Substitutions in a minibinder against a Calothrix helix-turn-helix protein

The starting design was an 84-residue minibinder with three helices, and it had no reliably predicted position on its target, a helix-turn-helix domain protein from Calothrix sp. PCC 6303. Nothing was measured at the bench; all structures and effects on binding were computed.

Target sequence: MHISYMKLGYNDCSPLGQFILKYLREEDLTLKDLATKSGLTRPGLRSMLEKRGSPTETSLIKLAKGMGVSPRLLLQLKHQNEIENPITPDAIDLFLKAVEELIKVFTEVTKNLPEGKRLDKDEILLLAVKSARLIDY

Starting binder sequence: MDKKQFMRVAAALFRFLMELWKVVKERGDKEEQLQVLKMFLSVLTFVEKEILKMAEEDDKDEIKELFKFMKKEIKQVEEEVKEQ

Predicted starting complex, target first:
Amino acid sequence: MHISYMKLGYNDCSPLGQFILKYLREEDLTLKDLATKSGLTRPGLRSMLEKRGSPTETSLIKLAKGMGVSPRLLLQLKHQNEIENPITPDAIDLFLKAVEELIKVFTEVTKNLPEGKRLDKDEILLLAVKSARLIDY
Amino acid sequence: MDKKQFMRVAAALFRFLMELWKVVKERGDKEEQLQVLKMFLSVLTFVEKEILKMAEEDDKDEIKELFKFMKKEIKQVEEEVKEQ
Repeated sequence: MHISYMKLGYNDCSPLGQFILKYLREEDLTLKDLATKSGLTRPGLRSMLEKRGSPTETSLIKLAKGMGVSPRLLLQLKHQNEIENPITPDAIDLFLKAVEELIKVFTEVTKNLPEGKRLDKDEILLLAVKSARLIDY
Repeated sequence: MDKKQFMRVAAALFRFLMELWKVVKERGDKEEQLQVLKMFLSVLTFVEKEILKMAEEDDKDEIKELFKFMKKEIKQVEEEVKEQ
């Protein structure tokens, strides 16, 4: 009995994974061939096909070079997978409640800092939104 | 809301706390630094309690361990500040 082995179907792949599989089909290459071309391990490349995969930027740059495509395209496809599993409104609300408490206390603790050295409310909120990866940098 | 979402909230919160810490470390004196770190611990506890109200029983131990780890990291920073 194979207890966790499922062949990864096309529709089960991340957007990046679907792009990779389309490339392999169009170029008549195996996953191993692409891993070799890119200087990646086959298990490492295989993991990028999954929706749970989180390839590093270094790995994506190597893959892009092996495929002959822009690293920006692969980064966009990685980000698209994150959008497909977005933080839900309830999770965002919980996070923002924590931010509200932080703004209140942080403002009180730092009120004696020189005016130019205080973080204002808008700066704190921007850091929170970036930290939650709700906007691009 | 499922376990994956709770983990994303925790990660986002911890990242935010670390960004705030960079500012306080640069701009605050020792007393202000210690006050902010205690406040970070309080916020982590608050968010943990809110998540545990919503989490499935089977997920609760993993969530508690994650928040224990994050608090441990903050407490280590707090000890470093005290030793300055």

Each mutant was made from the best binder so far, the incumbent, and compared with it.

1. V43F, in helix 2, gave a large predicted gain. With valine the binder had no settled placement, whereas Phe43 lay against target Ala98 and Leu102. The larger ring probably reached a nonpolar patch that valine could not, helping to anchor the binder. This mutant became the incumbent.

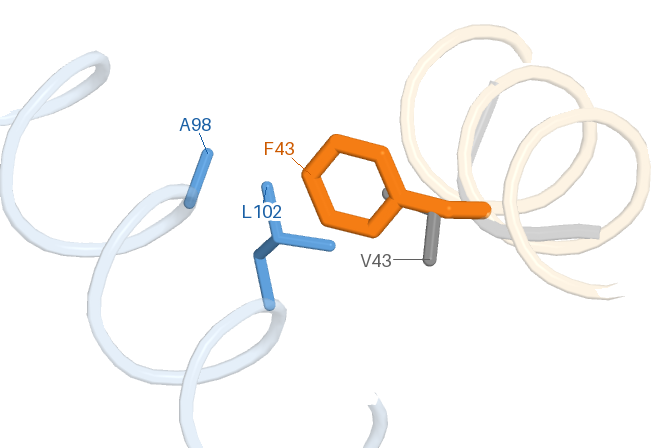
V43F near target Ala98 and Leu102, with the old binder overlaid on the new pose, the old side chain gray, the new one orange and target residues blue. Only one of the repeated predictions is pictured each time, with dashes for its possible hydrogen bonds; the text goes by what most predictions agree on, which may be fewer bonds.

2. F16H in helix 1 and F69I in helix 3 were strongly disfavored by the calculation. Phe16 had contacted target Val99, Leu102, Ile124, Leu127 and Ala128, with a backbone hydrogen bond to target Ser131, while Phe69 had no consistent target partner. The mutant could not be placed reliably, plausibly because a polar histidine suited that hydrophobic pocket poorly.

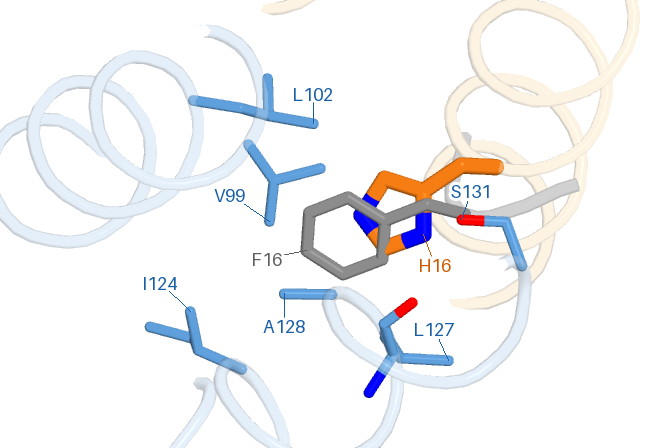
F16H among target Val99, Leu102, Ile124, Leu127, Ala128 and Ser131.

3. F43Y left predicted affinity about the same. Tyr43 kept the contact with target Leu102, touched target Glu101 and hydrogen-bonded to the backbone of target Ala98. The cost of taking the hydroxyl out of water may have offset the new bond. Phe43 stayed.

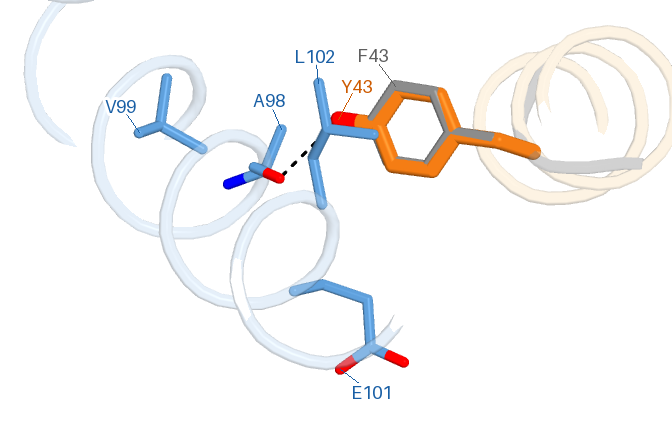
F43Y near target Ala98, Glu101 and Leu102, with the old binder overlaid on the new pose.

4. With M1Y in the N-terminal loop and F16N, predicted affinity was far lower. Met1 had rested against target Asp90, Ala91 and Leu94, and the mutant had no dependable pose. Another polar replacement for Phe16 was the likelier cause, although neither substitution was tested alone.

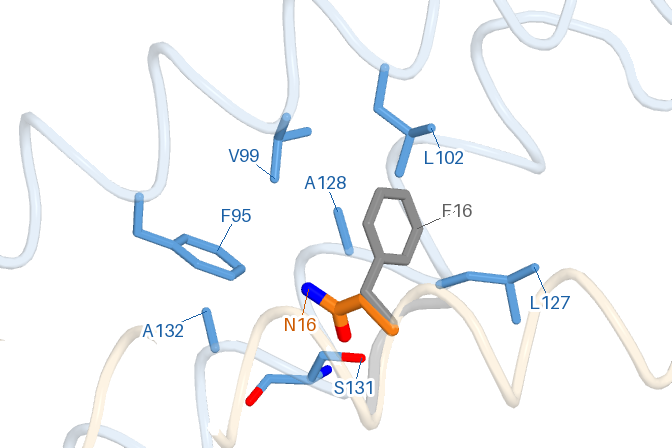
F16N overlaid on the earlier pose, near target Val99, Leu102, Leu127 and Ala128.

5. The predicted effect of F40I in helix 2 with E62P in helix 3 was negative. Phe40 had grazed target Phe106, and Ile40 did not hold that contact. Position 62 had no steady target partner before or after. Proline may have disturbed its helix, or the lost ring may have supported the binder's own packing.

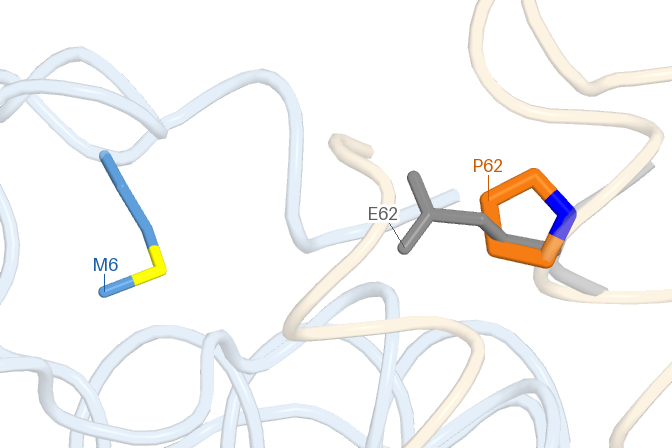
E62P shown with target Met6.

6. F69Y was neutral in the calculation and was not kept. Neither ring made lasting contact with the target, so the added hydroxyl apparently had nothing to offer the interface.

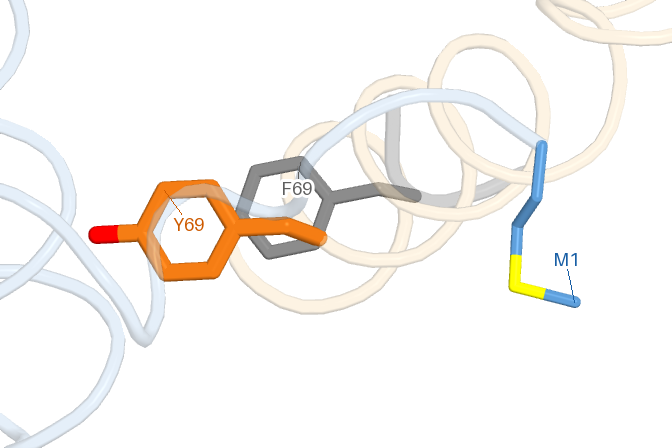
F69Y shown with target Met1.

7. E32H, in helix 2, made little difference to predicted binding. Both side chains touched target Leu113. Elsewhere, binder Leu20 gained contact with target Ile124, while binder Lys3 came near the like-charged target Arg52. These changes may have cancelled, and the incumbent stood.

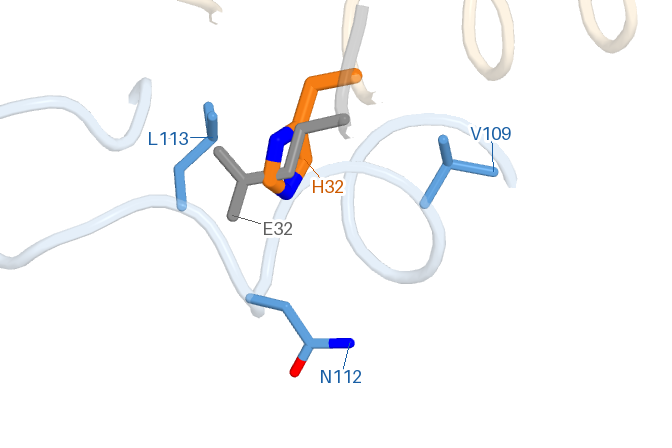
E32H beside target Val109, Asn112 and Leu113.

8. V9W, in helix 1, was predicted to impair binding severely. Val9 had nestled among target Ala91, Leu94 and Phe95, and with tryptophan the binder's placement became uncertain. The site probably had too little room for an indole ring, however hydrophobic.

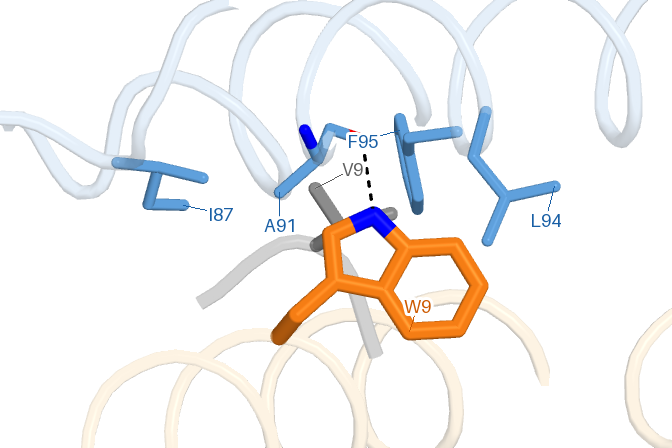
V9W among target Ile87, Ala91, Leu94 and Phe95.

9. F46K, in helix 2, brought neither a predicted gain nor a loss. A glancing contact with target Glu101 became a salt bridge to it. Exposed charge pairs compete with water and often add little, which may have applied here. Phe46 was retained.

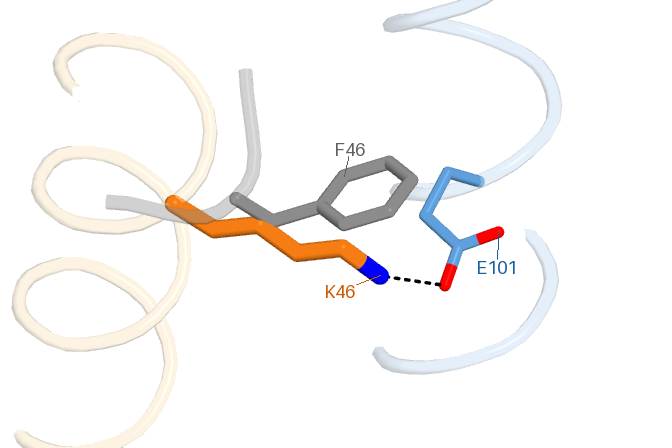
F46K beside target Glu101.

10. F40I with F69I produced a predicted loss. Neither isoleucine engaged the target, and target Phe106 lost both its light contact with binder Phe40 and its contact with binder Val36. F40I was shared with mutant 5, suggesting that Phe40 supported this part of the interface, but it was never isolated.

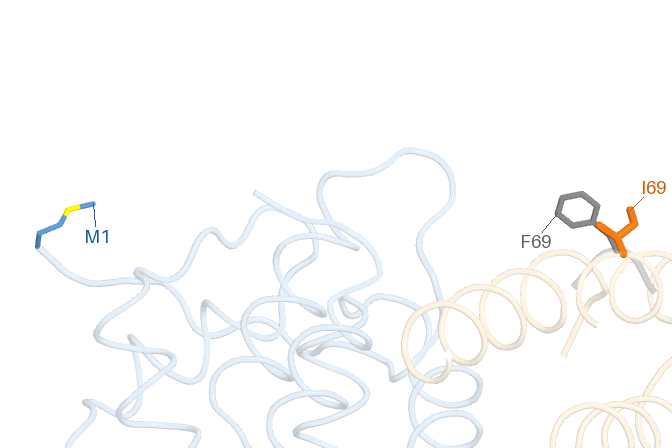
F69I shown with target Met1.

11. R27I in helix 1 with E32L was favored by the calculation. Arg27 had touched target Lys117 and hydrogen-bonded to its backbone; Ile27 gave up the bond but contacted target Leu113 as well as Lys117. Leu32 kept target Leu113 and added target Val109. Binder Ala12 also reached target Ala132, while binder Phe16 lost its backbone bond to target Ser131 and binder Leu20 parted from target Leu102. Better nonpolar coverage around target Leu113 probably outweighed those losses. Both substitutions entered the incumbent, their separate contributions unknown.

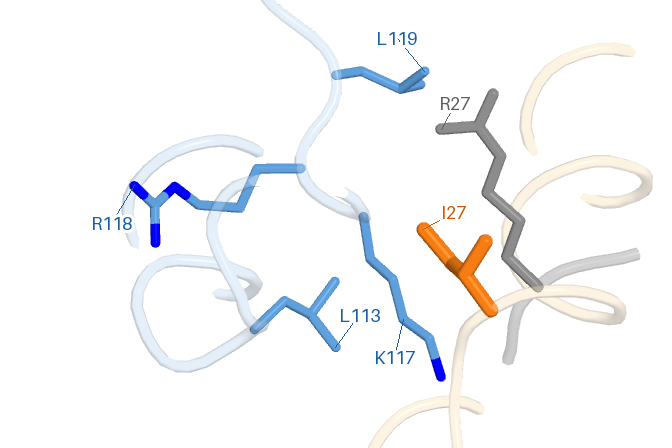
R27I near target Leu113, Lys117, Arg118 and Leu119.

12. E19N and L20A, both in helix 1, had a strongly negative predicted effect. Glu19 had lain against target Leu127, and Leu20 against target Phe106. Shortening both presumably removed packing from the middle of the interface, and no reliable pose remained.

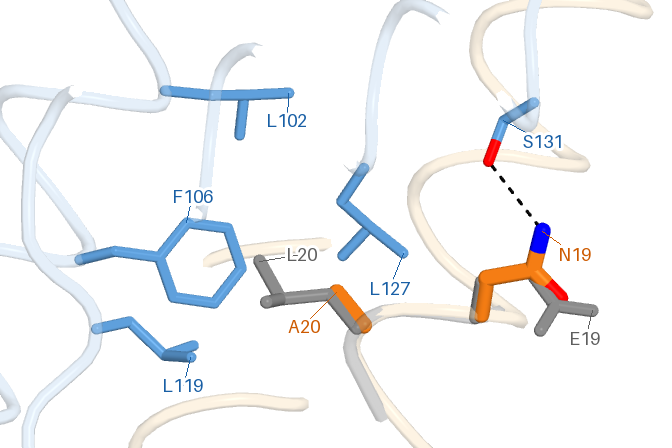
E19N and L20A near target Leu102, Phe106, Leu119 and Leu127.

13. Predicted affinity was higher with A12M in helix 1 and M54N in helix 2. Met12 kept alanine's contacts with target Phe95 and Ala132 and extended to target Ile87. Asn54 gave up methionine's contact with target Leu94, while binder Leu20 gained target Leu127. The long, flexible Met12 plausibly filled spare hydrophobic space, though the gain belonged to the pair. This mutant became the incumbent.

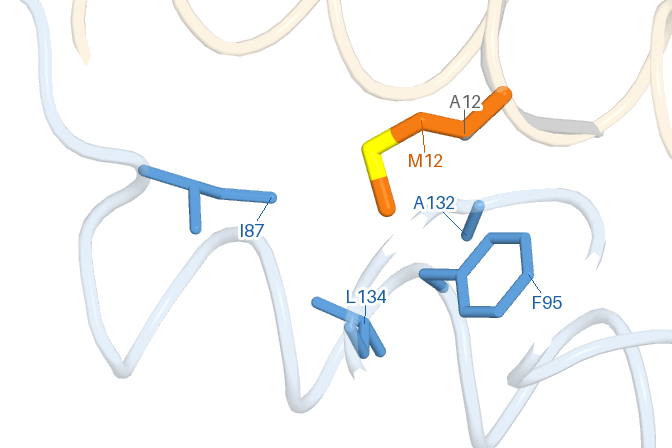
A12M near target Ile87, Phe95, Ala132 and Leu134, with the old binder overlaid on the new pose.

14. L13D and L20E, both in helix 1, caused a large predicted loss. Leu13 had contacted target Phe95 and Ala98, and Leu20 had contacted target Phe106 and Leu127. The mutant found no settled position, probably because burying carboxylates against these nonpolar residues was costly.

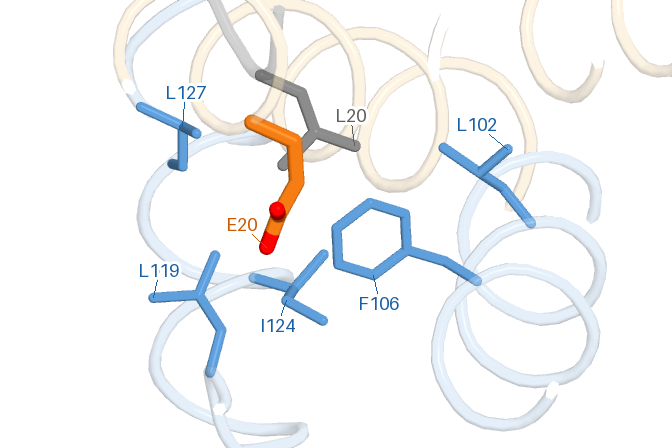
L20E overlaid on the earlier pose, near target Leu102, Phe106, Ile124 and Leu127.

15. F6L and L13F, in helix 1, left predicted binding essentially unchanged. Phe13 kept target Phe95 and Ala98 and added target Val99 and Leu102, but Leu6 only brushed target Leu94, where Phe6 had rested. Binder Lys4 gained target Lys51 and binder Phe43 gained target Glu101, while binder Met1 lost target Leu94 and binder Leu17 lost target Leu102. Packing seemed merely redistributed, and neither substitution was kept.

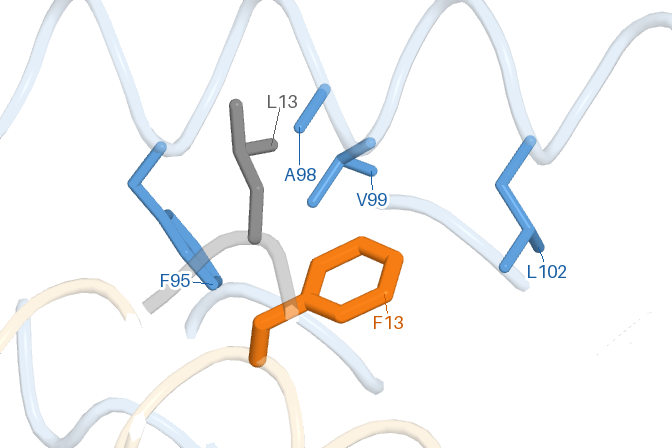
L13F among target Phe95, Ala98, Val99 and Leu102.

16. The calculation heavily disfavored L13E with L17M, also in helix 1. Leu13 had covered target Phe95 and Ala98, and Leu17 had touched target Leu102; the mutant's placement was uncertain. The new charge was a likelier cause than the conservative change to methionine.

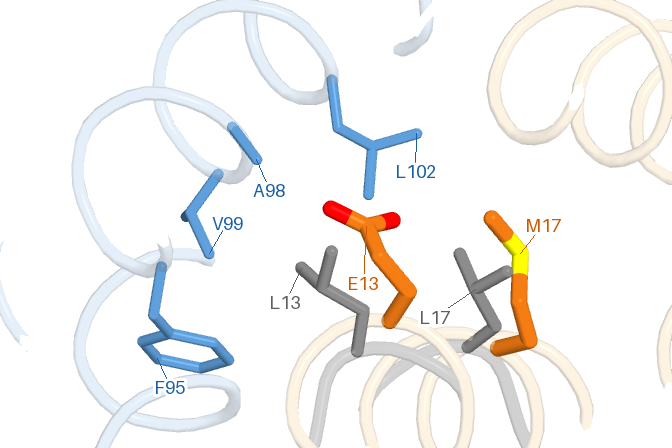
L13E and L17M overlaid on the earlier pose, near target Phe95, Ala98, Val99 and Leu102.

17. L13D with F43K was predicted to impair binding greatly. Both original side chains had met target Ala98, with Leu13 also reaching target Phe95 and Phe43 reaching target Leu102. No dependable pose survived, consistent with a nonpolar patch unable to accommodate the charges.

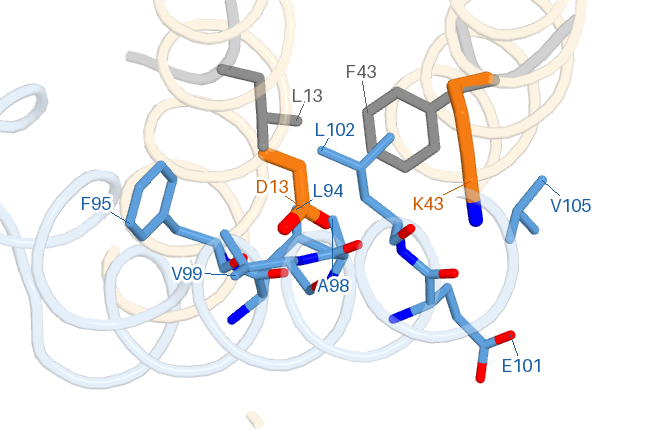
L13D and F43K overlaid on the earlier pose, near target Phe95, Ala98, Glu101 and Leu102.

18. L13K alone gave far lower predicted affinity. Replacing the leucine that faced target Phe95 and Ala98 was enough to unsettle the pose. Together with the acidic mutants and the tolerated phenylalanine, this suggested that position 13 needed a hydrophobic side chain and rejected charge of either sign.

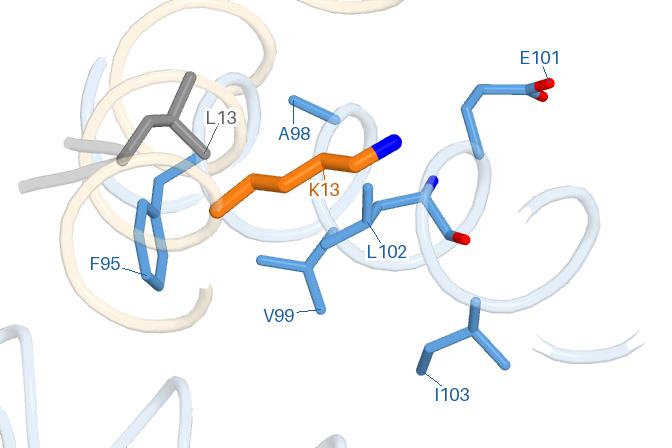
L13K overlaid on the earlier pose, near target Phe95, Ala98, Val99 and Leu102.

19. For F16W with L32A, the predicted effect was strongly negative. Phe16 had sat among target Val99, Leu102, Ile124, Leu127 and Ala128, and Leu32 against target Val109, Thr110 and Leu113. The mutant could not be positioned with confidence. Tryptophan may have overfilled its pocket, alanine may have left its patch uncovered, or both.

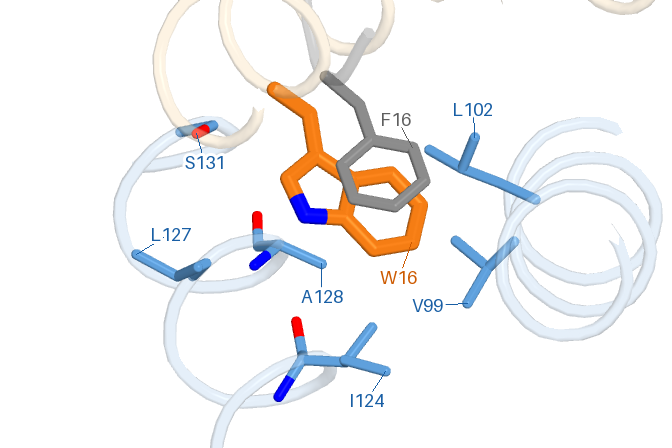
F16W among target Val99, Leu102, Ile124, Leu127, Ala128 and Ser131.

The best design overall was mutant 13, carrying A12M, R27I, E32L, V43F and M54N. The calculation favored it far above the starting design and gave it a confident interface.

Final binder sequence: MDKKQFMRVAAMLFRFLMELWKVVKEIGDKELQLQVLKMFLSFLTFVEKEILKNAEEDDKDEIKELFKFMKKEIKQVEEEVKEQ

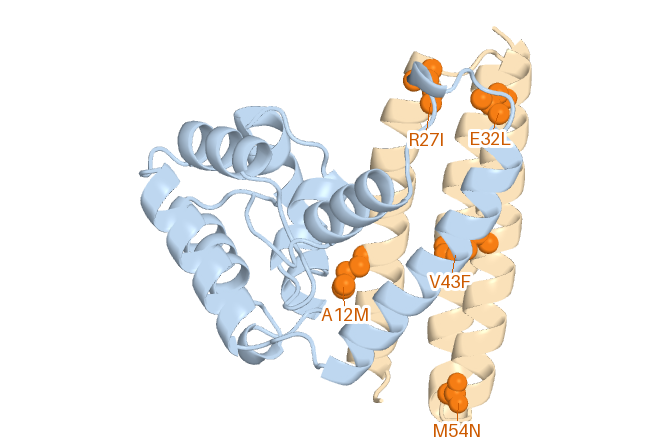
The final complex, with the target pale blue, the binder pale orange and side chains that differ from the start as orange spheres.

The predictions favored a binder that laid a continuous hydrophobic face, built from helices 1 and 2, across the target's nonpolar helical surface. At its centre, binder Phe16 occupied the pocket formed by target Val99, Leu102, Ile124, Leu127 and Ala128. An aromatic ring at binder position 43, over target Ala98 and Leu102, was the only gain traced to a single substitution, and tyrosine served about as well as phenylalanine. Binder position 13 suited leucine, or phenylalanine in the pairing tried, and position 9 suited compact valine. Binder Leu20, Val24, Val36 and Met39 covered target Phe106.

Toward the ends of that face, paired substitutions favored aliphatic side chains at binder positions 27 and 32, near target Leu113, and methionine at position 12, near target Ile87, which arrived with binder Asn54. Hydrogen bonds lay at the rim, from binder Gln5 to target Pro86 and Thr88, binder Arg8 to target Asn85, and binder Arg15 to target Ser131.

The clearest things to avoid, by prediction, were charge at binder position 13 and tryptophan's bulk at position 9. Paired substitutions also argued against polar or larger residues at 16, small or charged ones at 20, and isoleucine in place of binder Phe40. Adding a hydrogen bond at binder position 43 or a salt bridge at 46 brought no predicted gain; the calculation preferred nonpolar side chains sized to the space available.